# Fitting a helical minibinder to a streptococcal methyltransferase

A phenylalanine stands out from a helix on the target, and side chains from several binder helices close around it. The target is a predicted methylated DNA-protein cysteine methyltransferase from Streptococcus, or possibly one domain of it, and the binder has 65 residues in four helices.

Target sequence: MSSQNQKRTAFLAPDDYKDLLARIPAGKVATLASLREYMTAERGIHFTNPFETGVGVLVLAWKDDDLPYWRVLKAGGELNGKYPGGLSAQKEKLESEGLPVIAKGQRLFVKDYEEYLVDFSDSGK

Starting binder: QEEEEEEELEGLSDEELEEILFSDEVIELVKKYVRIWEKSGNSDDMNEIFRRMVVRYKAKVFGKN

A model of the two together, with the target as the first chain:
């Protein structure tokens, strides 16, 4: 029903996510799913490839310490041990920004992470 | 083909996708890619190298796709 052709899958590279990561403020978080959802809507594409998104975020995390990659969580608000410095570094960064990190066994999560999700469409609020 | 790959990915939970995506193998590929990028500095060439890396890894995980 879109006049756009919905069959096209756009290929997205790390540079496509750079500005989006930079827009996550301290005290807020995103997930891979929320990043994908926004890119799908903003670029008017049918599908955002989760490997491109995830690998793109990882590339940015390992390339550029200034981007707040640690604010991008795994599903369920889980911390990602594959970022530079591992779970310990990410936990420290998130806690310093006021995010509650809890343990469930060996895994770490932001408690009630949905309360802290950034709304990329609402940059003024 | 790309539509079939898209449908297979949509059939996996976010957790399942993330287990495949955040493996030690992927991290080593990412670190290698970053070192190349730091030396080159040219984003157009690096976008193509990135695409090939992602396509090859997906094919390895999901077979020929």
């Amino acid at each position: 029903m879109s006049s756009q052709n919905q069959k096209r899958t756009a290929f997205l590279a790390p540079d496509d996510y750079k500005d989006l990561l930079a827009r996550i403020p301290a005290g807020k978080v995103a997930t891979l799913a929320s990043l994908r959802e926004y890119m799908t809507a903003e670029r008017g594409i049918h599908f955002t490839n989760p490997f491109e998104t995830g690998v793109g975020v990882l590339v940015l995390a390992w390339k550029d310490d200034d981007l707040p990659y640690w604010r991008v969580l795994k599903a369920g608000g889980e911390l990602n041990g594959k970022y530079p410095g591992g779970l310990s570094a990410q936990k420290e960064k998130l806690e310093s920004e006021g995010l509650p990190v809890i343990a469930k066994g060996q895994r770490l999560f932001v408690k009630d992470y949905e309360e802290y999700l950034v709304d990329f469409s609402d940059s003024g609020k | 083909q790309e539509e079939e790959e898209e449908e297979e990915l949509e059939g996996l939970s976010d957790e399942e996708l993330e287990e495949i995506l955040f493996s030690d193998e992927v991290i080593e590929l990412v670190k290698k890619y970053v070192r190349i990028w730091e030396k080159s500095g040219n984003s157009d060439d690096m976008n193509e190298i990135f695409r090939r890396m992602v396509v090859r890894y997906k094919a390895k995980v999901f077979g020929k796709n």

That phenylalanine is the target's Phe51. Nothing here is measured: the structures are modelled, and every effect rests on a computed assessment of the interface. All mutations are in the binder, and each mutant is compared with the baseline, the best design so far.

## Around the target's Ala75, Phe47 and Trp62

Given glutamate 18 to aspartate and isoleucine 27 to valine, the binder is predicted to bind better. The shorter Asp18 lets go of the target's Leu32 but keeps Lys74 and the hydrogen bond to the Ala75 backbone. Val27 trades the target's Leu58 for Trp62 and stays against Lys82. Either trim could be responsible, and both enter the baseline.

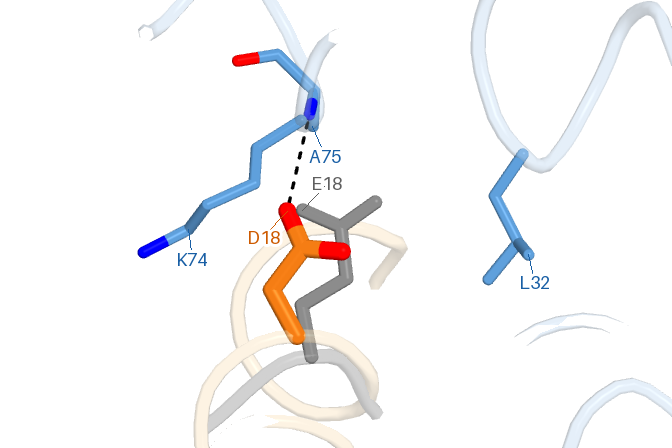
Glutamate 18 to aspartate beside Leu32, Lys74 and Ala75, with the old side chain gray, the new one orange and target residues blue. Each close-up shows one of several predicted models, with close polar atoms joined by dashes; a bond that most other predictions lack is treated as absent in the text.

The prediction for leucine 9 to methionine with tyrosine 33 to leucine is a loss of binding. Met9 keeps the target's Phe47, Pro50 and Phe51 and adds Asn49, but Leu33 only grazes the target's Val59, where the ring used to rest. That lost cover may be the cost, and neither mutation is kept.

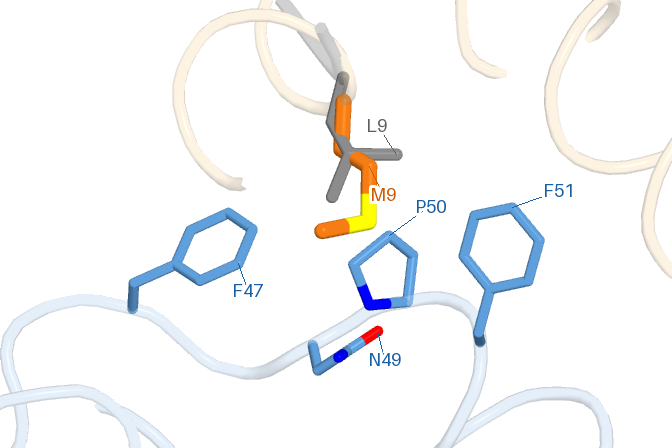
Leucine 9 to methionine among the target's Phe47, Asn49, Pro50 and Phe51.

With lysine 31 to asparagine, the modelled complex seems about as tightly bound. Either side chain lies against the target's Trp62, so the positive charge appears dispensable. The baseline retains lysine.

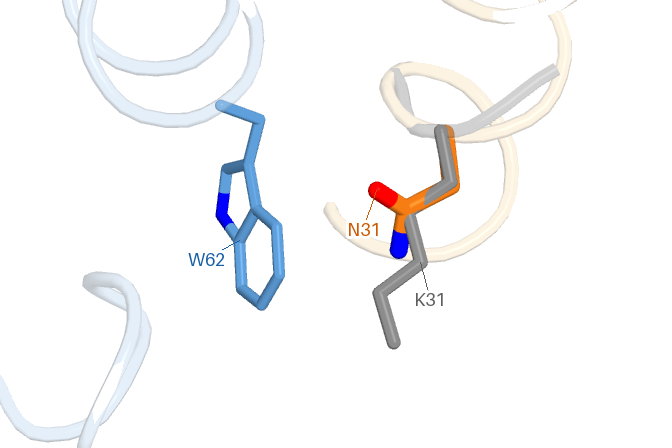
Lysine 31 to asparagine against the target's Trp62.

## The pocket at the target's Gly56 and the loop at Ala75

If the binder takes valine 27 to phenylalanine, valine 34 to alanine and phenylalanine 50 to histidine, it is expected to bind far worse. Its Phe50 fills a largely nonpolar target pocket made by Phe11, Ala13, Pro14, Glu52, Val55, Gly56 and Val59; the more polar histidine holds only Glu52. Ala34 also loses the target's Trp62, while Phe27 keeps the valine's partners. I suspect the emptied pocket, though this rejected mutant cannot isolate it.

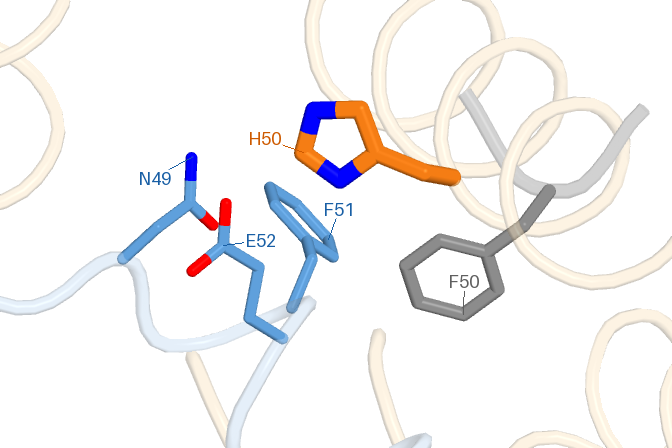
Phenylalanine 50 to histidine near the target's Asn49, Phe51 and Glu52, with the old binder laid onto the new pose.

For isoleucine 20 to leucine, phenylalanine 50 to tyrosine and tyrosine 57 to methionine, the computed call is a loss. Tyr50 stays in the pocket and hydrogen bonds to the target's Gly56 backbone, which may not repay burying a hydroxyl. Leu20 nearly leaves the target's Phe51, while Met57 keeps that ring and reaches Val55 beside it. The baseline stands.

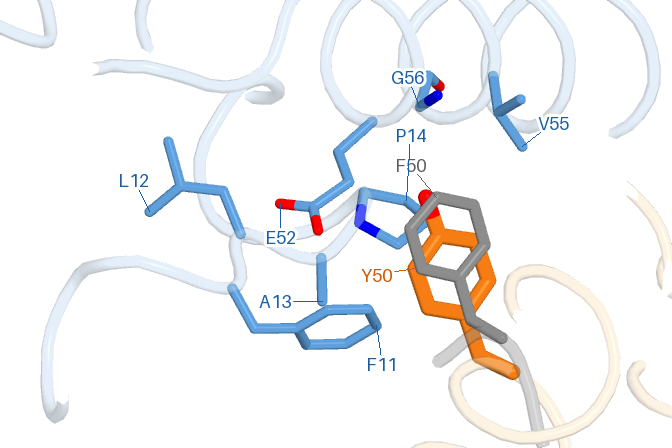
Phenylalanine 50 to tyrosine among the target's Phe11, Ala13, Pro14, Val55 and Gly56.

With aspartate 18 to leucine alone, the predicted complex seems far more loosely bound. Leucine's side chain cannot hydrogen bond to the target's Ala75 backbone, and it leaves Lys74 for Leu32 and Pro50. The binder's Leu9 and Leu17 both lose that proline. Asp18 stays, and probably helps hold this end in register.

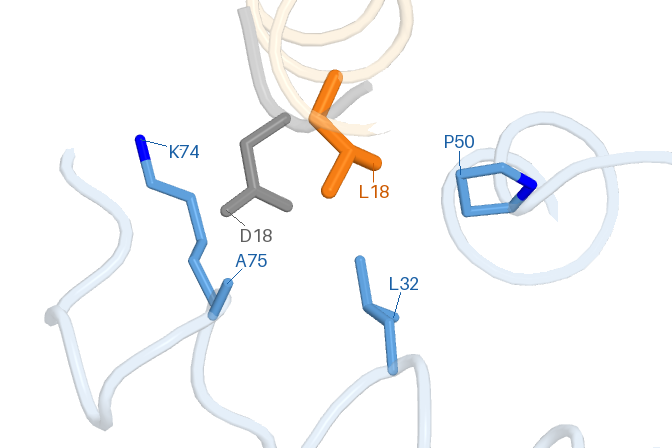
Aspartate 18 to leucine, with the target's Leu32, Pro50, Lys74 and Ala75.

## The fourth helix, from the target's Phe11 to Phe51

Given arginine 51 to methionine, the binder is expected to bind worse, so arginine remains. Both residues lean on the target's Phe11, and although the binder's Val54 slips off the target's Phe51, the contacts offer no clear explanation.

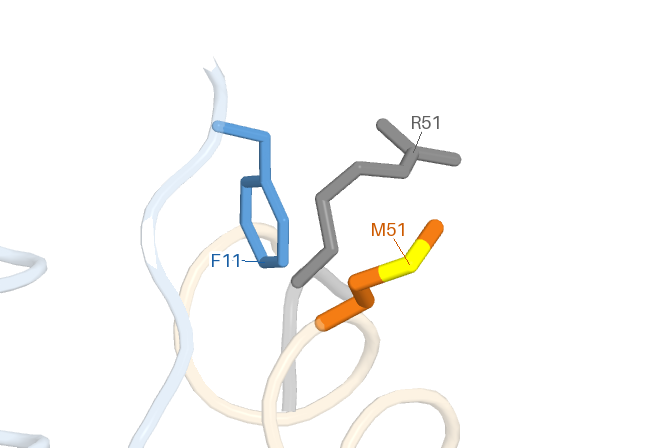
Arginine 51 to methionine beside the target's Phe11.

The prediction for valine 26 to leucine with tyrosine 57 to aspartate is weaker binding. Despite its size, Leu26 hardly reaches the valine's partner, the target's Val55, and Asp57 gives up the target's Phe51. A short carboxylate is plausibly a poor neighbour for that ring. Both are dropped.

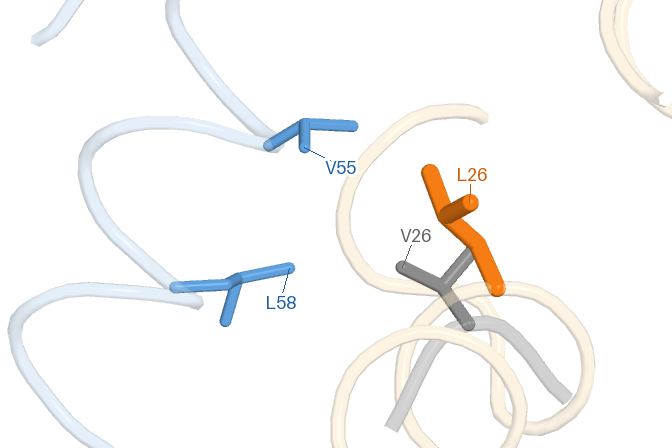
Valine 26 to leucine near the target's Val55 and Leu58.

With aspartate 24 to serine and lysine 58 to glutamate, the modelled complex seems looser. The salt bridge to the target's Lys82 becomes a hydrogen bond, while Glu58 stays on the target's Phe51 and hydrogen bonds to Asn49. The lost charge pair may outweigh that addition, and the baseline is unchanged.

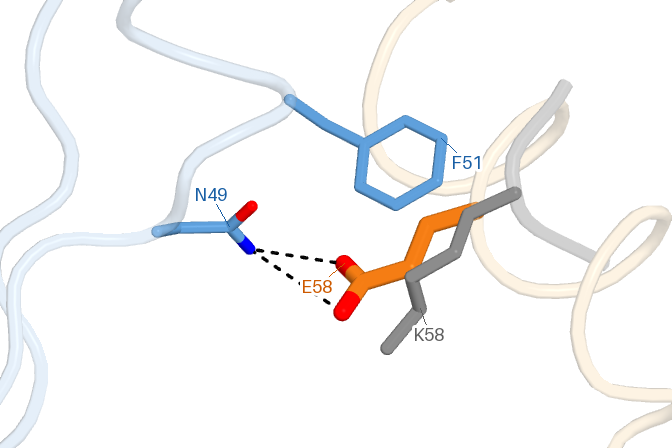
Lysine 58 to glutamate beside the target's Asn49 and Phe51.

If the binder receives asparagine 47 to arginine, it is predicted to bind better. Asparagine touches only the target's Ala13; arginine keeps that, lies along Phe11 and forms a salt bridge with Asp16. Its long stem and charged tip appear to suit a nonpolar rim with an acid beyond. Arg47 joins the baseline.

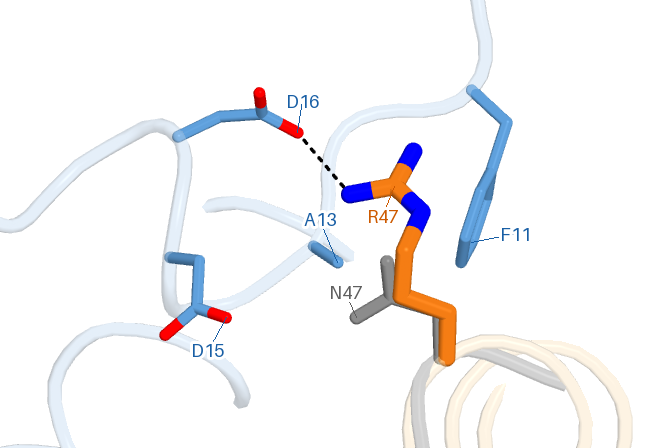
Asparagine 47 to arginine, with the target's Phe11, Ala13, Asp15 and Asp16.

## The first helix and the target's Phe47 loop

For glutamate 6 to glutamine, the computed call is essentially no change. Gln6 still rests on the target's Phe47 and adds a hydrogen bond to His46, perhaps worth little where water competes. Glutamate stays.

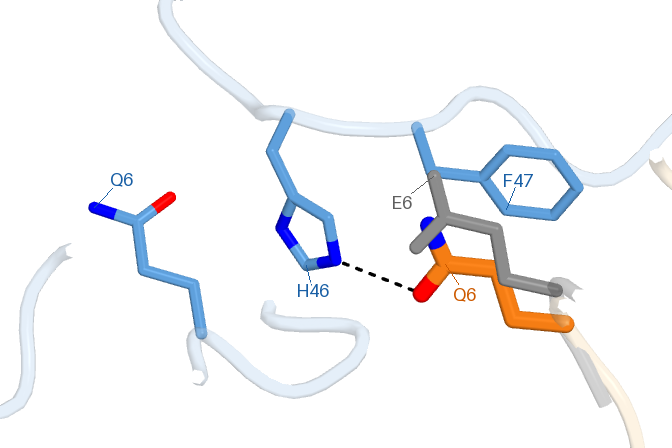
Glutamate 6 to glutamine beside the target's His46 and Phe47.

With glutamine 1 to serine, glutamate 10 to lysine and serine 23 to threonine, the predicted complex seems more tightly bound. Lys10 settles on the target's Phe47, where the baseline's glutamate has no lasting contact. Position 1 remains free, and position 23 still just brushes the target's Lys82. Elsewhere, the binder's Asp14 gains a salt bridge to the target's Arg36. Lys10 is a tempting explanation, but all three go forward together.

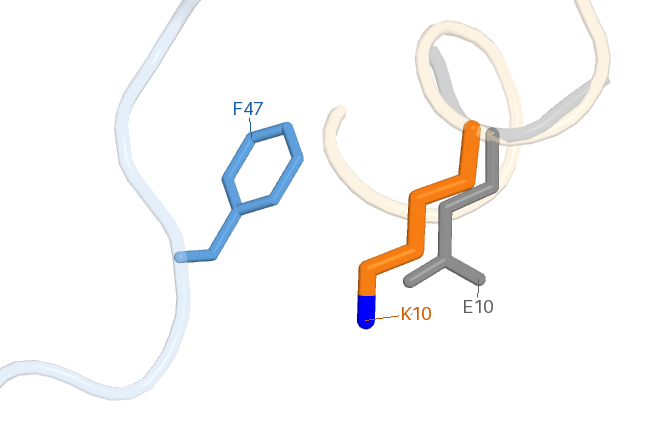
Glutamate 10 to lysine against the target's Phe47.

## On either side of the target's Val55

Given phenylalanine 50 to leucine and methionine 53 to tyrosine, the binder is predicted to bind far worse. Leu50 reaches only Phe11 and Val55 in the target's pocket, and Tyr53 loses the methionine's light touch on the target's Val55 and Val59. The pocket looks underfilled, and neither is kept.

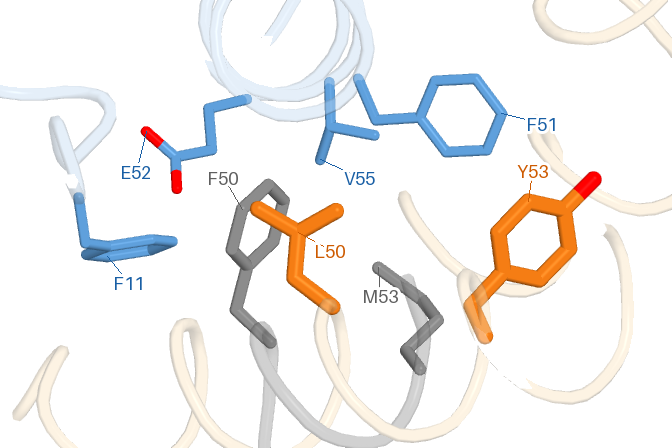
Phenylalanine 50 to leucine and methionine 53 to tyrosine near the target's Phe11, Phe51, Glu52 and Val55, with the old binder laid onto the new pose.

The prediction for phenylalanine 22 to leucine with phenylalanine 50 to leucine is a loss. Leu22 keeps the target's Leu32, Leu58 and Lys74 but releases Gly54 and Asn80. Leu50 holds just the target's Phe11, Pro14 and Val55. Leucine seems unable to match the reach of either ring, and both phenylalanines remain.

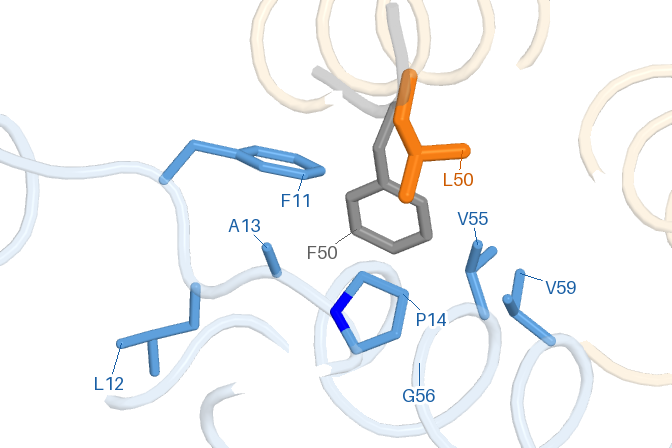
Phenylalanine 50 to leucine among the target's Phe11, Ala13, Pro14, Val55, Gly56 and Val59.

## The collar around the target's Phe51

With valine 54 to threonine and lysine 58 to proline, the modelled complex seems more loosely bound. Thr54 keeps the target's Val55 but exchanges Phe51 for Glu52. Pro58 still meets that ring, but lacks the backbone amide hydrogen a helix needs. Either added polarity or helix strain could be responsible, and the baseline holds.

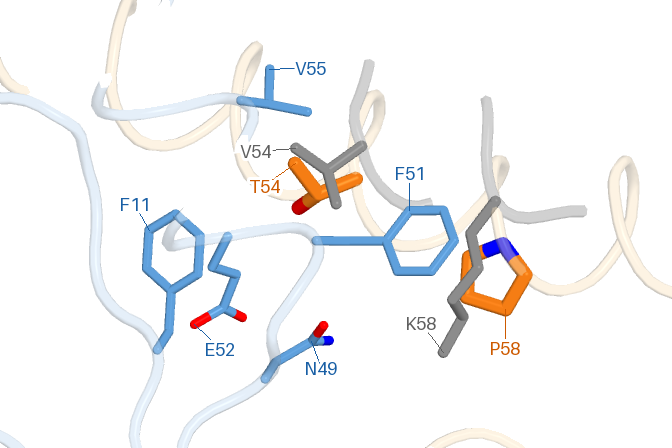
Valine 54 to threonine and lysine 58 to proline near the target's Phe51, Glu52 and Val55.

If the binder takes leucine 9 to tyrosine and valine 54 to isoleucine, it is expected to bind much as before. Both keep their old partners, with Tyr9 adding a hydrogen bond to the target's Asn49 and Ile54 reaching the target's Glu52. The binder's Lys10 meanwhile leaves the target's Phe47, possibly offsetting those additions. Neither is adopted.

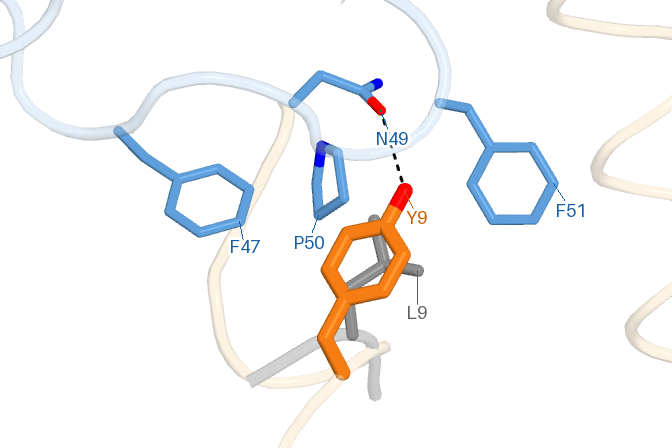
Leucine 9 to tyrosine among the target's Phe47, Asn49, Pro50 and Phe51.

For leucine 9 to isoleucine with lysine 58 to alanine, the computed call is a gain. Ile9 keeps the target's Phe47, Pro50 and Phe51, and Ala58 still touches the last of these. The binder's Leu21 shifts from the target's Gly54 to Pro50, and the salt bridge to the target's Arg36 disappears. These contacts do not explain the gain, though alanine's preference for helices might contribute. Both are carried forward.

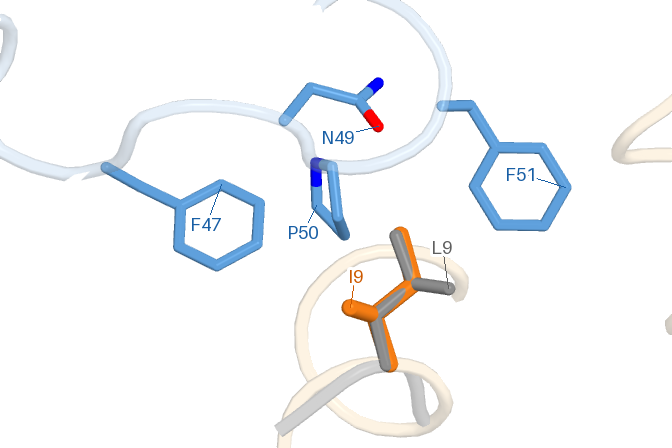
Leucine 9 to isoleucine among the target's Phe47, Asn49, Pro50 and Phe51.

## The whole interface

This last mutant is the best overall, carrying Ser1, Ile9, Lys10, Asp18, Thr23, Val27, Arg47 and Ala58. Its interface is modelled with confidence, and it is predicted to bind far better than the start.

Final binder: SEEEEEEEIKGLSDEELDEILFTDEVVELVKKYVRIWEKSGNSDDMREIFRRMVVRYAAKVFGKN

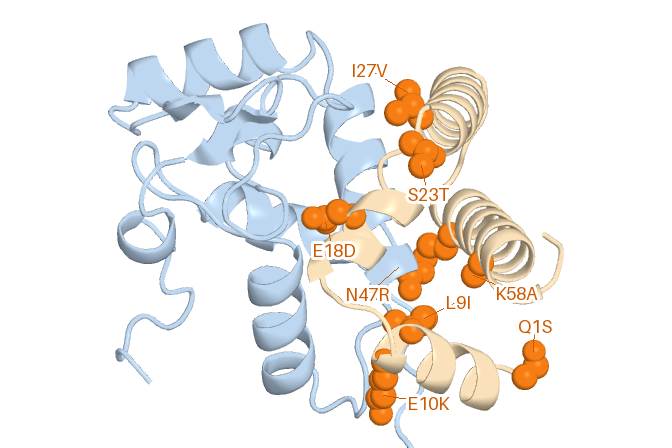
The final complex, with the target pale blue, the binder pale orange and side chains that differ from the start as orange spheres.

The predictions favor a nonpolar collar around the target's Phe51, built from the binder's Ile9, Ile20, Leu21, Val54, Tyr57, Ala58, Val61 and Phe62. They also favor keeping Phe50 in the pocket at the target's Gly56, Phe22 against its Leu32 and Leu58, and valines 27, 30 and 34 along its Trp62. At the edges, single mutations support Asp18 for the target's Ala75 backbone, Arg47 for its Asp16 and Arg51 beside its Phe11; the case for pairing Asp24 with its Lys82 is less direct.

The clearest thing to avoid is trading Asp18's hydrogen bond for a greasy side chain. Every mutant replacing Phe50 also fares worse, as do those putting an acid, threonine or proline into the collar, although each carries other mutations too. An extra hydrogen bond alone is no reason to expect tighter binding.